# Mutating a nanobody against a Bro-N domain protein

A methionine on one of the target's helices sat at the middle of the binding site, its flexible, greasy side chain touched by both CDR2 and CDR3 of the starting nanobody (VHH). The target was a Bro-N domain-containing protein from Microbacteriaceae, possibly a single domain of it. All structures and effects on binding here are a prediction model's plausible guesses, not measurements.

Target sequence: MWPAWFPASCPPTDAVPASGVFYRLAANNPPVEEDFRSWMEEEMLGLRRRTWSVGRDCQASACSVFDDEAEVLRLREASGATRSRSVVSGDITGSGVMKHTPSGRNASHHSWWRPLNDTAWTRFA

Starting nanobody: EVQLVESGGGLVQAGGSLRLSCVASGISVSTSILAWYRQPPGNERDWVATIVGEETYYADSVKGRFTVSRDNAKNTLYLQMNSLEPEDTATYYCWDIYNKIWGQGTLVTVSS

A model of the two together, with the target as the first chain:
């Protein structure tokens, strides 16, 4: 059901079934599965060294998605590293669980815990 | 308290082999995500390999030559290094992704 690299007690018990249309930056257009890696996946594959607080391993295991396209467009323009990425959207209904996890300027941020062999990522364009 | 202690480094000729060990305490290697990194002289630490559950992942530069494994009874992570090249010269560290803990490192020197 869940990937082996999810920490204990993850996803959280207050997460709800994933539903609705969400936005994300993708390096590939059309997107590929690698565009939906969590921070934990990037760390364990040595792709990008990430820093998060002790106790945040479960959130770091989720795929970050946003319910507000304008917020994602702002994020894309905030850095030269992200300006060439595409904003993609897709319906994640029925694939795993989610929780609204806003932070700072990212009010529409959600954590999407993708199940093992998730195919909802293929709905993003 | 979580601690990771590497050993097995040394001087080896190119083409040779070494096995590094990382003994863990305060965690169980069977339920952790553990990785090997290496730091060549004067450079930053580079990722080498990761083990999680039954899965293993390798940097392109070491695929086919290095194998990561663990012995749950000894609570130990291993790195088997074959066909060593001078470019593999580095201090090798084990890393616990959950606890953000490094070991002290073990030096591997590969001479031509």
């Amino acid at each position: 059901m869940w990937p082996a690299w999810f920490p204990a007690s993850c996803p959280p018990t207050d997460a709800v079934p994933a539903s609705g249309v969400f936005y994300r930056l993708a390096a590939n257009n059309p997107p590929v599965e690698e565009d939906f890696r969590s921070w934990m996946e990037e760390e364990m594959l040595g792709l990008r060294r990430r820093t998060w607080s002790v106790g945040r391993d479960c959130q770091a295991s989720a795929c970050s998605v946003f319910d507000d396209e304008a917020e994602v467009l702002r994020l894309r323009e905030a850095s030269g590293a992200t300006r060439s990425r595409s904003v993609v959207s897709g319906d994640i209904t029925g694939s795993g669980v989610m929780k609204h996890t806003p932070s700072g300027r990212n009010a529409s941020h959600h954590s999407w815990w993708r199940p093992l062999n998730d195919t909802a990522w293929t709905r993003f364009a | 308290e979580v601690q990771l202690v590497e050993s097995g480094g040394g001087l080896v000729q190119a083409g040779g082999s070494l096995r590094l060990s990382c003994v863990a305490s305060g965690i169980s290697v069977s339920t952790s995500i553990l990785a090997w990194y290496r730091q060549p002289p004067g450079n930053e630490r580079d990722w080498v390999a990761t083990i999680v559950g039954e899965e293993t992942y390798y940097a392109d530069s070491v695929k086919g030559r290095f194998t990561v494994s663990r012995d749950n009874a000894k609570n130990t992570l291993y790195l088997q290094m074959n066909s060593l090249e001078p470019e593999d010269t580095a201090t090798y560290y084990c890393w616990d992704i959950y606890n953000k803990i490094w070991g002290q490192g073990t030096l591997v020197t590969v001479s031509s």

Numbering runs sequentially along each chain, without an antibody scheme. The methionine, target Met44, shared its helix with Met40, Glu43 and Leu45, and nearby target loops supplied Trp5 and Trp52. Every mutation was made in the binder, on the running best, which was at first the starting design.

## 1. Val52→Ile

The Val52→Ile mutant was predicted to bind far worse than the starting design. In CDR2, the valine had rested against target Ala4 and Trp5. Isoleucine adds only one carbon, yet the model could no longer place the binder reliably, leaving no contacts to explain the loss.

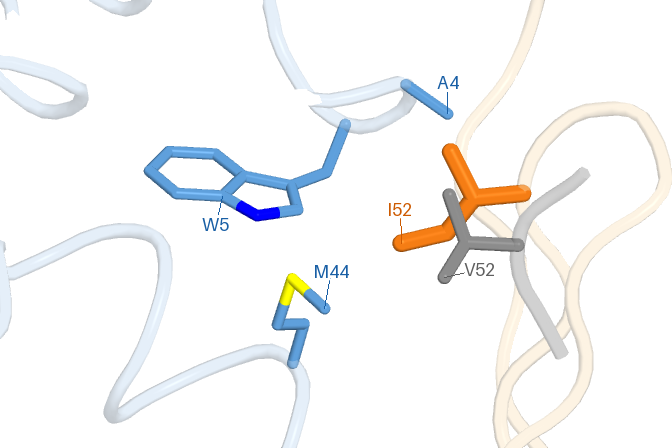
Val52→Ile beside target Ala4, Trp5 and Met44, with the old side chain gray, the new one orange and target residues blue. The close-ups each come from a single predicted structure, whose polar contacts are dashed; the description keeps to bonds found in a majority of the models.

## 2. Thr50→Gly

With Thr50→Gly, the modelled interface deteriorated sharply. This CDR2 threonine had lain against target Met44 and hydrogen-bonded to its backbone. Glycine has no side chain for either job, which may be why no dependable pose emerged.

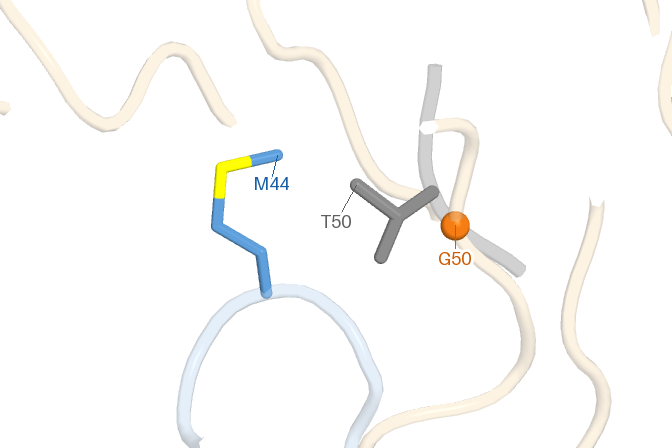
Thr50→Gly next to target Met44.

## 3. Tyr57→Glu

Tyr57→Glu underperformed badly in silico. The CDR2 tyrosine had covered target Met44 and Leu45, whereas the mutant's placement was uncertain. A carboxylate is costly to remove from water and probably suited this greasy patch poorly.

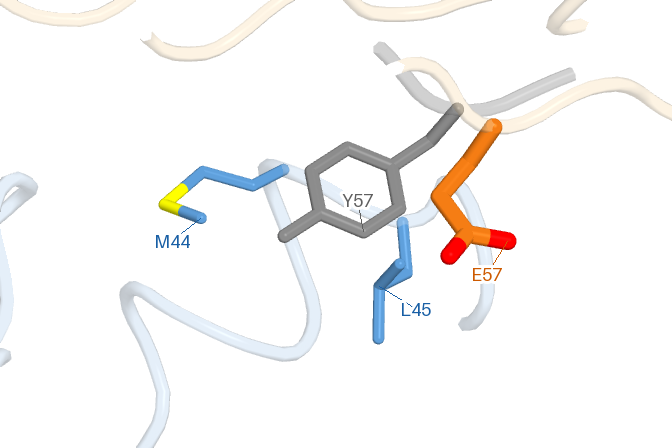
Tyr57→Glu with target Met44 and Leu45.

## 4. Thr50→Tyr

Predicted binding was far worse after Thr50→Tyr, and the complex could not be modelled with confidence. Tyrosine keeps a hydroxyl but carries it beyond a large ring, probably too far out to replace threonine's bond to the target Met44 backbone.

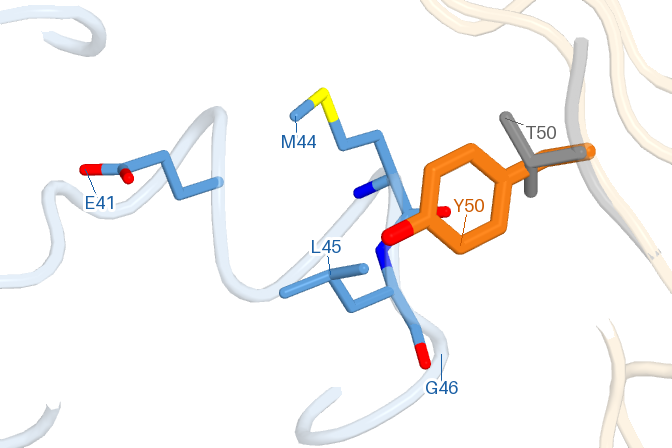
Thr50→Tyr laid onto the earlier design's pose, near target Glu41, Met44, Leu45 and Gly46.

## 5. Trp95→Ala

The Trp95→Ala mutant underperformed the running best by a wide margin in silico. In CDR3, the indole had donated a hydrogen bond to target Glu43. Alanine offers neither that donor nor the ring's bulk, and either loss could explain why the binder found no convincing position.

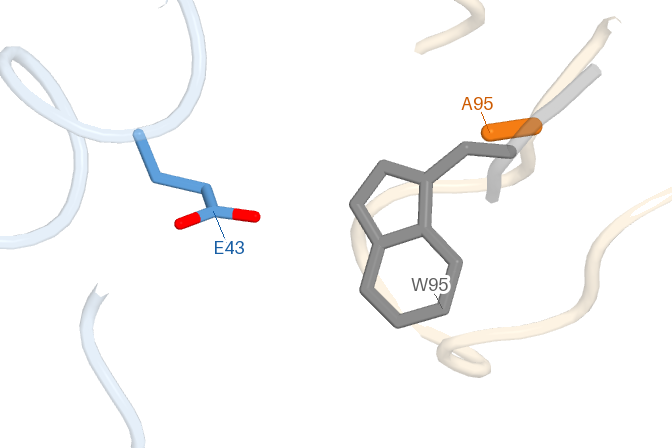
Trp95→Ala beside target Glu43.

## 6. Lys100→Leu

Lys100→Leu was predicted to bind much worse. The CDR3 lysine had leaned on target Trp52, and the mutant had no trustworthy pose. Since leucine can also pack against a ring, lysine's reach or positive charge presumably mattered, with acidic target residues nearby.

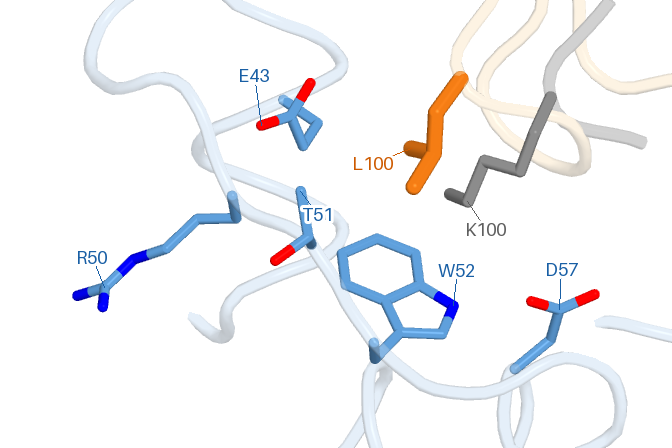
Lys100→Leu among target Glu43, Arg50, Thr51, Trp52 and Asp57.

## 7. Thr50→Ala

The modelled interface deteriorated with Thr50→Ala, though less severely than with glycine or tyrosine. The pose was again uncertain. Alanine's methyl might preserve some packing against target Met44, but it cannot supply the hydrogen bond.

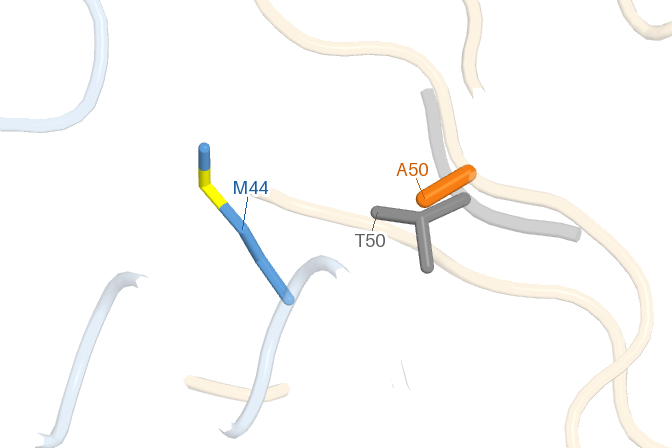
Thr50→Ala next to target Met44.

## 8. Lys100→Asp

In silico, Lys100→Asp underperformed heavily. No reliable arrangement replaced the lysine's contact with target Trp52. Aspartate is short and negative, so it probably lost that packing and may have been repelled by target Asp57.

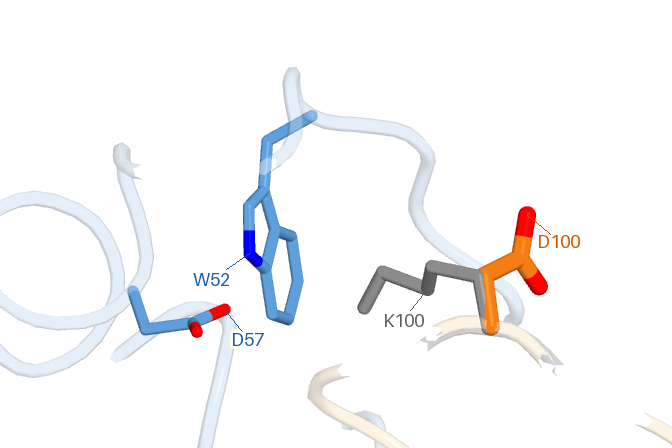
Lys100→Asp superimposed on the earlier design's pose, with target Trp52 and Asp57.

## 9. Ile97→Val

Ile97→Val left predicted binding about the same and was not carried forward. The CDR3 isoleucine had touched target Glu43 and Met44, while the shorter valine reached only Glu43. This position's contact with the methionine therefore seemed dispensable.

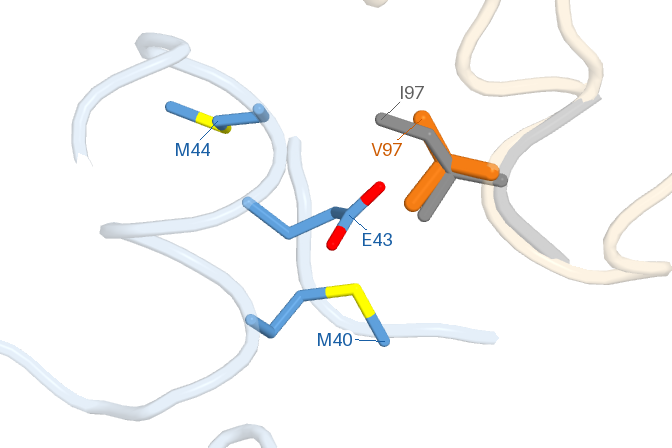
Ile97→Val facing target Met40, Glu43 and Met44.

## 10. Tyr57→Ile

Tyr57→Ile made the modelled interface much worse, and the binder could not be positioned with any certainty. Hydrophobicity alone was apparently not enough for target Met44 and Leu45: a short, branched side chain may not span them as tyrosine's flat ring did.

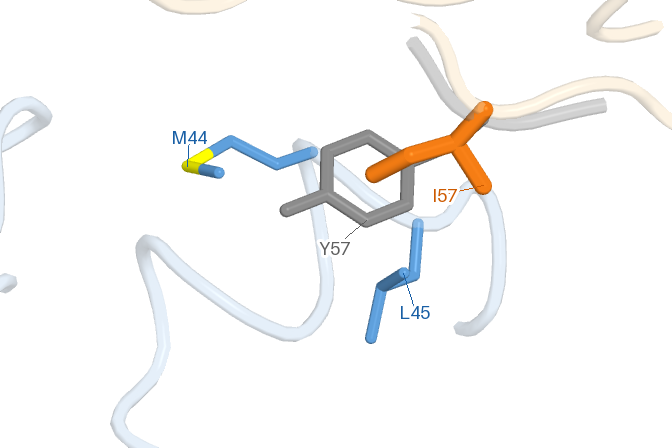
Tyr57→Ile with target Met44 and Leu45.

## 11. Tyr57→Trp

The Tyr57→Trp mutant was predicted to bind worse, although the loss was smaller than with glutamate or isoleucine. Tryptophan still covered target Met44 and Leu45, consistent with a preference for an aromatic ring. The contacts did not reveal why tyrosine did better.

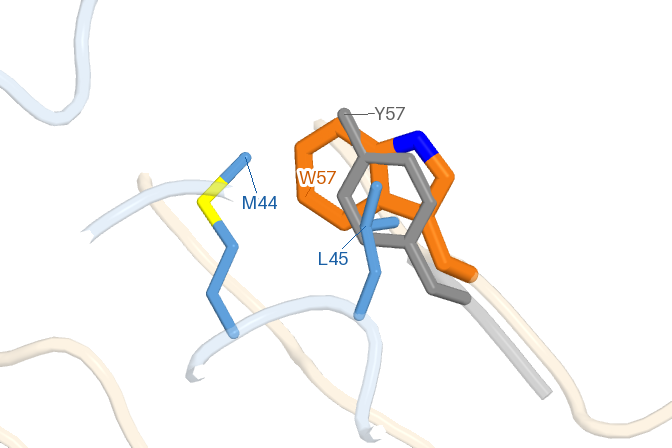
Tyr57→Trp against target Met44 and Leu45.

## 12. Tyr98→Ser

Tyr98→Ser outperformed the starting design in silico and became the running best. The CDR3 tyrosine had hydrogen-bonded to the backbone of target Trp5 and pressed against Pro7 and Met40. Serine exchanged these contacts for a hydrogen bond to target Asp57, whose carboxylate is a natural partner for a hydroxyl.

Elsewhere, binder Ile97 reached target Trp52 and binder Lys100 bonded to the backbone of target Arg50, while binder Ile33 lost touch with target Trp5. The smaller residue may have let CDR3 settle toward the target's Trp52 loop.

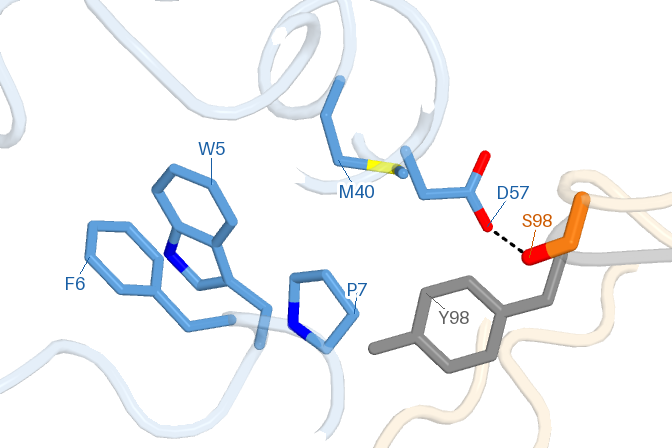
Tyr98→Ser among target Trp5, Phe6, Pro7, Met40 and Asp57.

## 13. Ile97→Leu

Added to the Ser98 design, Ile97→Leu was predicted to bind worse. Leucine kept target Glu43 and Met44 but traded Trp52 for Met40. The hydrogen bonds from binder Trp95 to target Glu43 and from binder Ser98 to target Asp57 disappeared, as did binder Ile33's contact with target Met40. Moving the side chain's branch point apparently disturbed its neighbours.

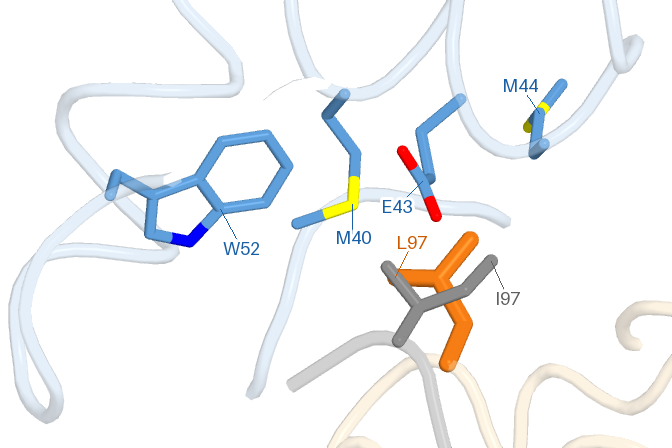
Ile97→Leu with target Met40, Glu43, Met44 and Trp52.

## 14. Ile33→His

The modelled interface improved with Ile33→His, which joined Ser98 in the running best. The CDR1 isoleucine had touched only target Met40. Histidine kept that contact, added Pro7 and Met44, and hydrogen-bonded to the target Trp5 backbone, while binder Val52 also reached target Met44. As a flat ring with polar nitrogens, histidine seemed to take over the role that binder Tyr98 had vacated.

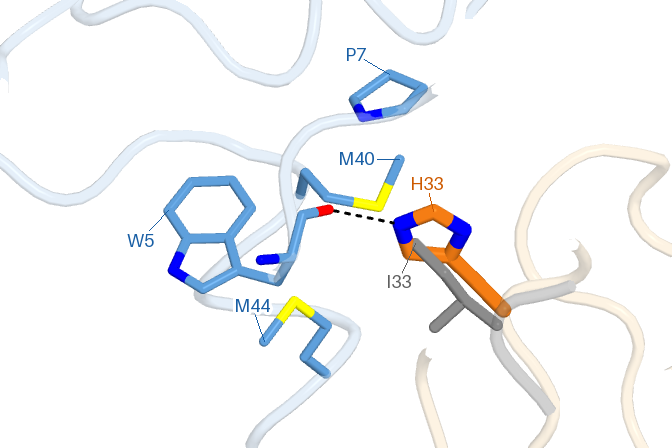
Ile33→His beside target Trp5, Pro7, Met40 and Met44.

## 15. Ile97→Leu

With His33 now present, Ile97→Leu underperformed severely in silico. Isoleucine had contacted target Glu43, Met44 and Trp52, and this time leucine yielded no credible pose. Because the two are isomers, shape was a likelier cause than size.

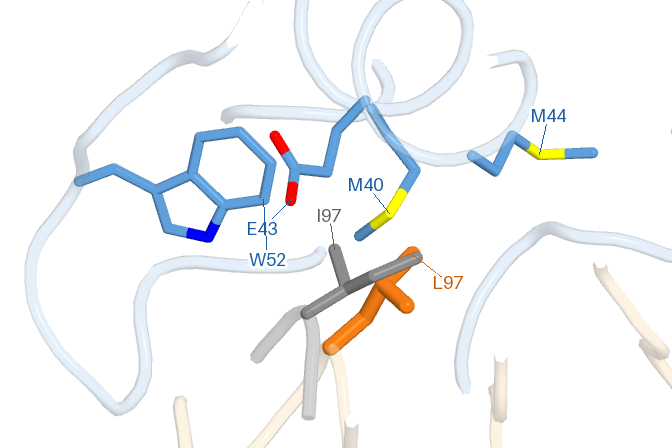
Ile97→Leu near target Met40, Glu43, Met44 and Trp52.

## 16. Tyr57→Gln

Predicted binding fell steeply with Tyr57→Gln, and the binder's placement became doubtful. Glutamine is neutral, so charge was probably not the whole problem with glutamate earlier. Both lack a ring to lay over target Met44 and Leu45.

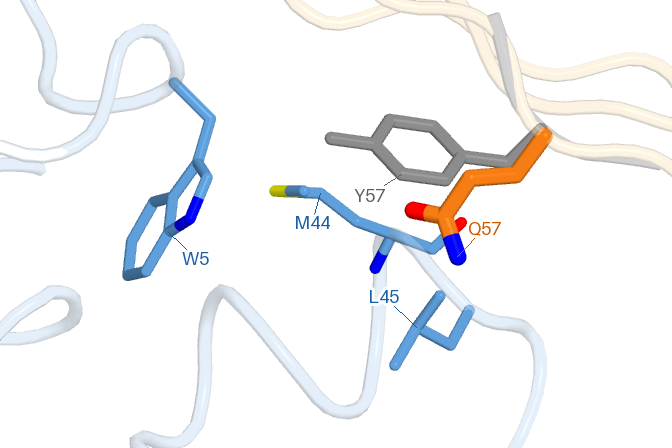
Tyr57→Gln overlaid on the earlier design's pose, by target Trp5, Met44 and Leu45.

## 17. Val52→Phe

Val52→Phe was predicted to bind better and was carried forward with His33 and Ser98. Valine had touched target Trp5 and Met44; phenylalanine kept both and extended to Ala4 and Phe6. Its ring plausibly filled more of the hydrophobic space between the target's N-terminal loop and the helix. Meanwhile, binder Ile97 shifted from target Met44 to Met40.

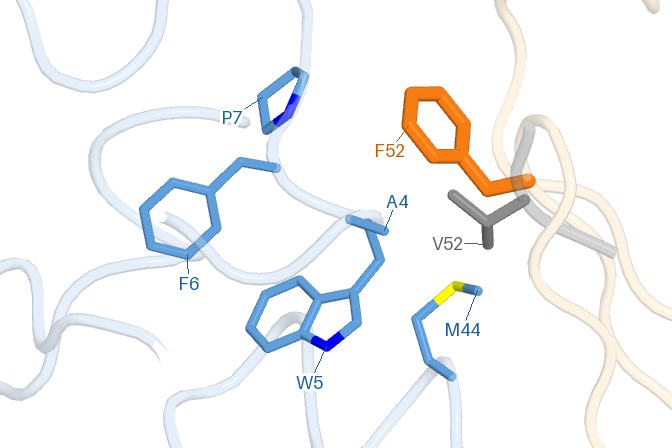
Val52→Phe among target Ala4, Trp5, Phe6, Pro7 and Met44.

## 18. Ile97→Phe

After Ile97→Phe, the modelled interface deteriorated drastically. Isoleucine had fitted among target Met40, Glu43 and Trp52, but the mutant could not be placed reliably. The ring may have been too bulky, and like leucine, phenylalanine lacks the branch near the backbone that isoleucine and valine share.

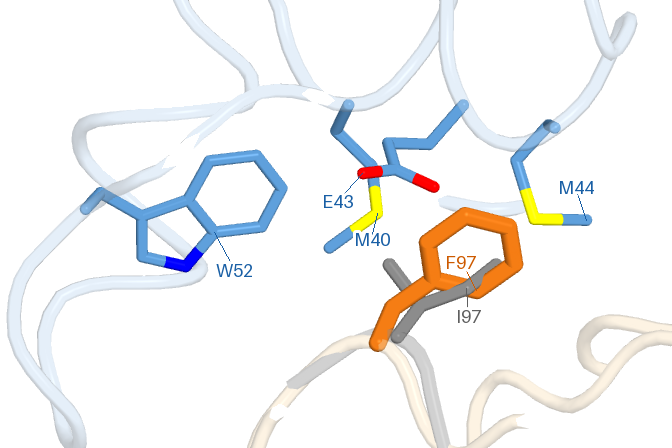
Ile97→Phe laid onto the earlier design's pose, with target Met40, Glu43, Met44 and Trp52.

## 19. Phe52→Ile

Phe52→Ile greatly underperformed the running best in silico. Isoleucine held on to target Trp5 and Met44 but lost Ala4 and Phe6. Binder His33, Trp95 and Ile97 also lost their respective contacts with target Met44, Arg49 and Met40. Isoleucine had now fared worse than both a smaller and a larger residue here, suggesting a mismatch of shape.

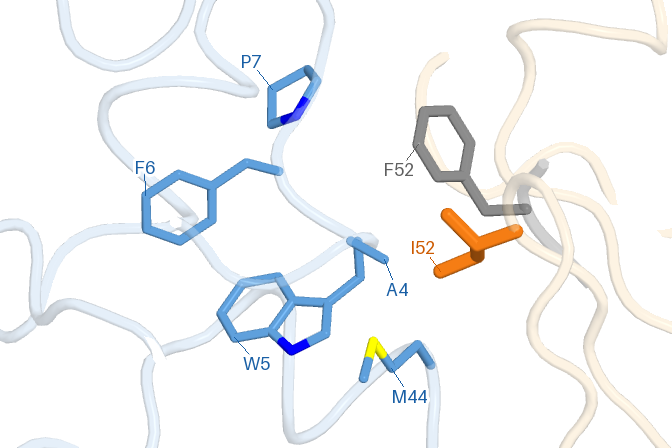
Phe52→Ile beside target Ala4, Trp5, Phe6, Pro7 and Met44.

## What this target wants from a binder

The best design overall was Ile33→His + Val52→Phe + Tyr98→Ser. It was predicted to bind far better than the start, with a confidently modelled interface.

Final nanobody: EVQLVESGGGLVQAGGSLRLSCVASGISVSTSHLAWYRQPPGNERDWVATIFGEETYYADSVKGRFTVSRDNAKNTLYLQMNSLEPEDTATYYCWDISNKIWGQGTLVTVSS

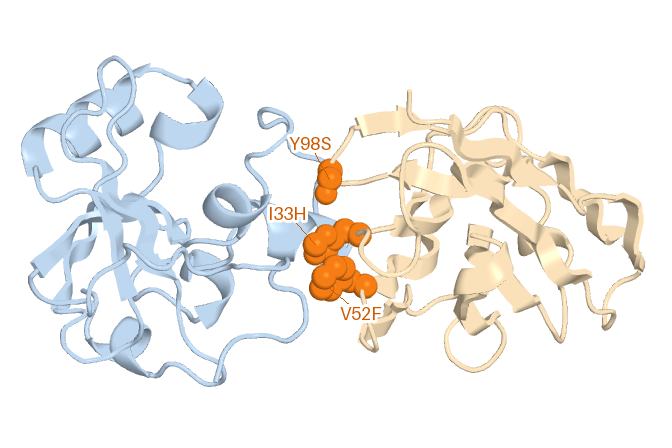
The whole final complex, with the target pale blue, the binder pale orange and the side chains that differ from the start as orange spheres.

The predictions favored rings around target Met44. Binder His33 combined packing with a hydrogen bond to the target Trp5 backbone, binder Phe52 bridged the helix and the N-terminal loop, and binder Tyr57 covered target Met44 and Leu45. Small hydroxyl-bearing residues suited binder positions 50 and 98, where threonine bonded to the target Met44 backbone and serine to target Asp57. The gains came in sequence, so His33 and Phe52 may depend on the mutations before them.

Around target Glu43, the model favored binder Trp95 as a hydrogen-bond donor, a compact β-branched residue at 97, and the long, positive Lys100. In the final complex, that lysine formed a salt bridge with target Glu43, bonded to the Arg50 backbone and lay against Trp52. Binder framework residues Tyr37 and Trp102 met target Arg49, and binder Trp47 met target Leu45 and Gly46, but these positions were never varied.

The predictions argued against non-aromatic residues at binder position 57 and, less strongly, tryptophan there. They also disfavored glycine, alanine or tyrosine at 50, isoleucine at 52, alanine at 95, leucine or phenylalanine at 97, and leucine or aspartate at 100. Even on the greasy parts of this site, side-chain shape appeared to matter more than hydrophobicity alone.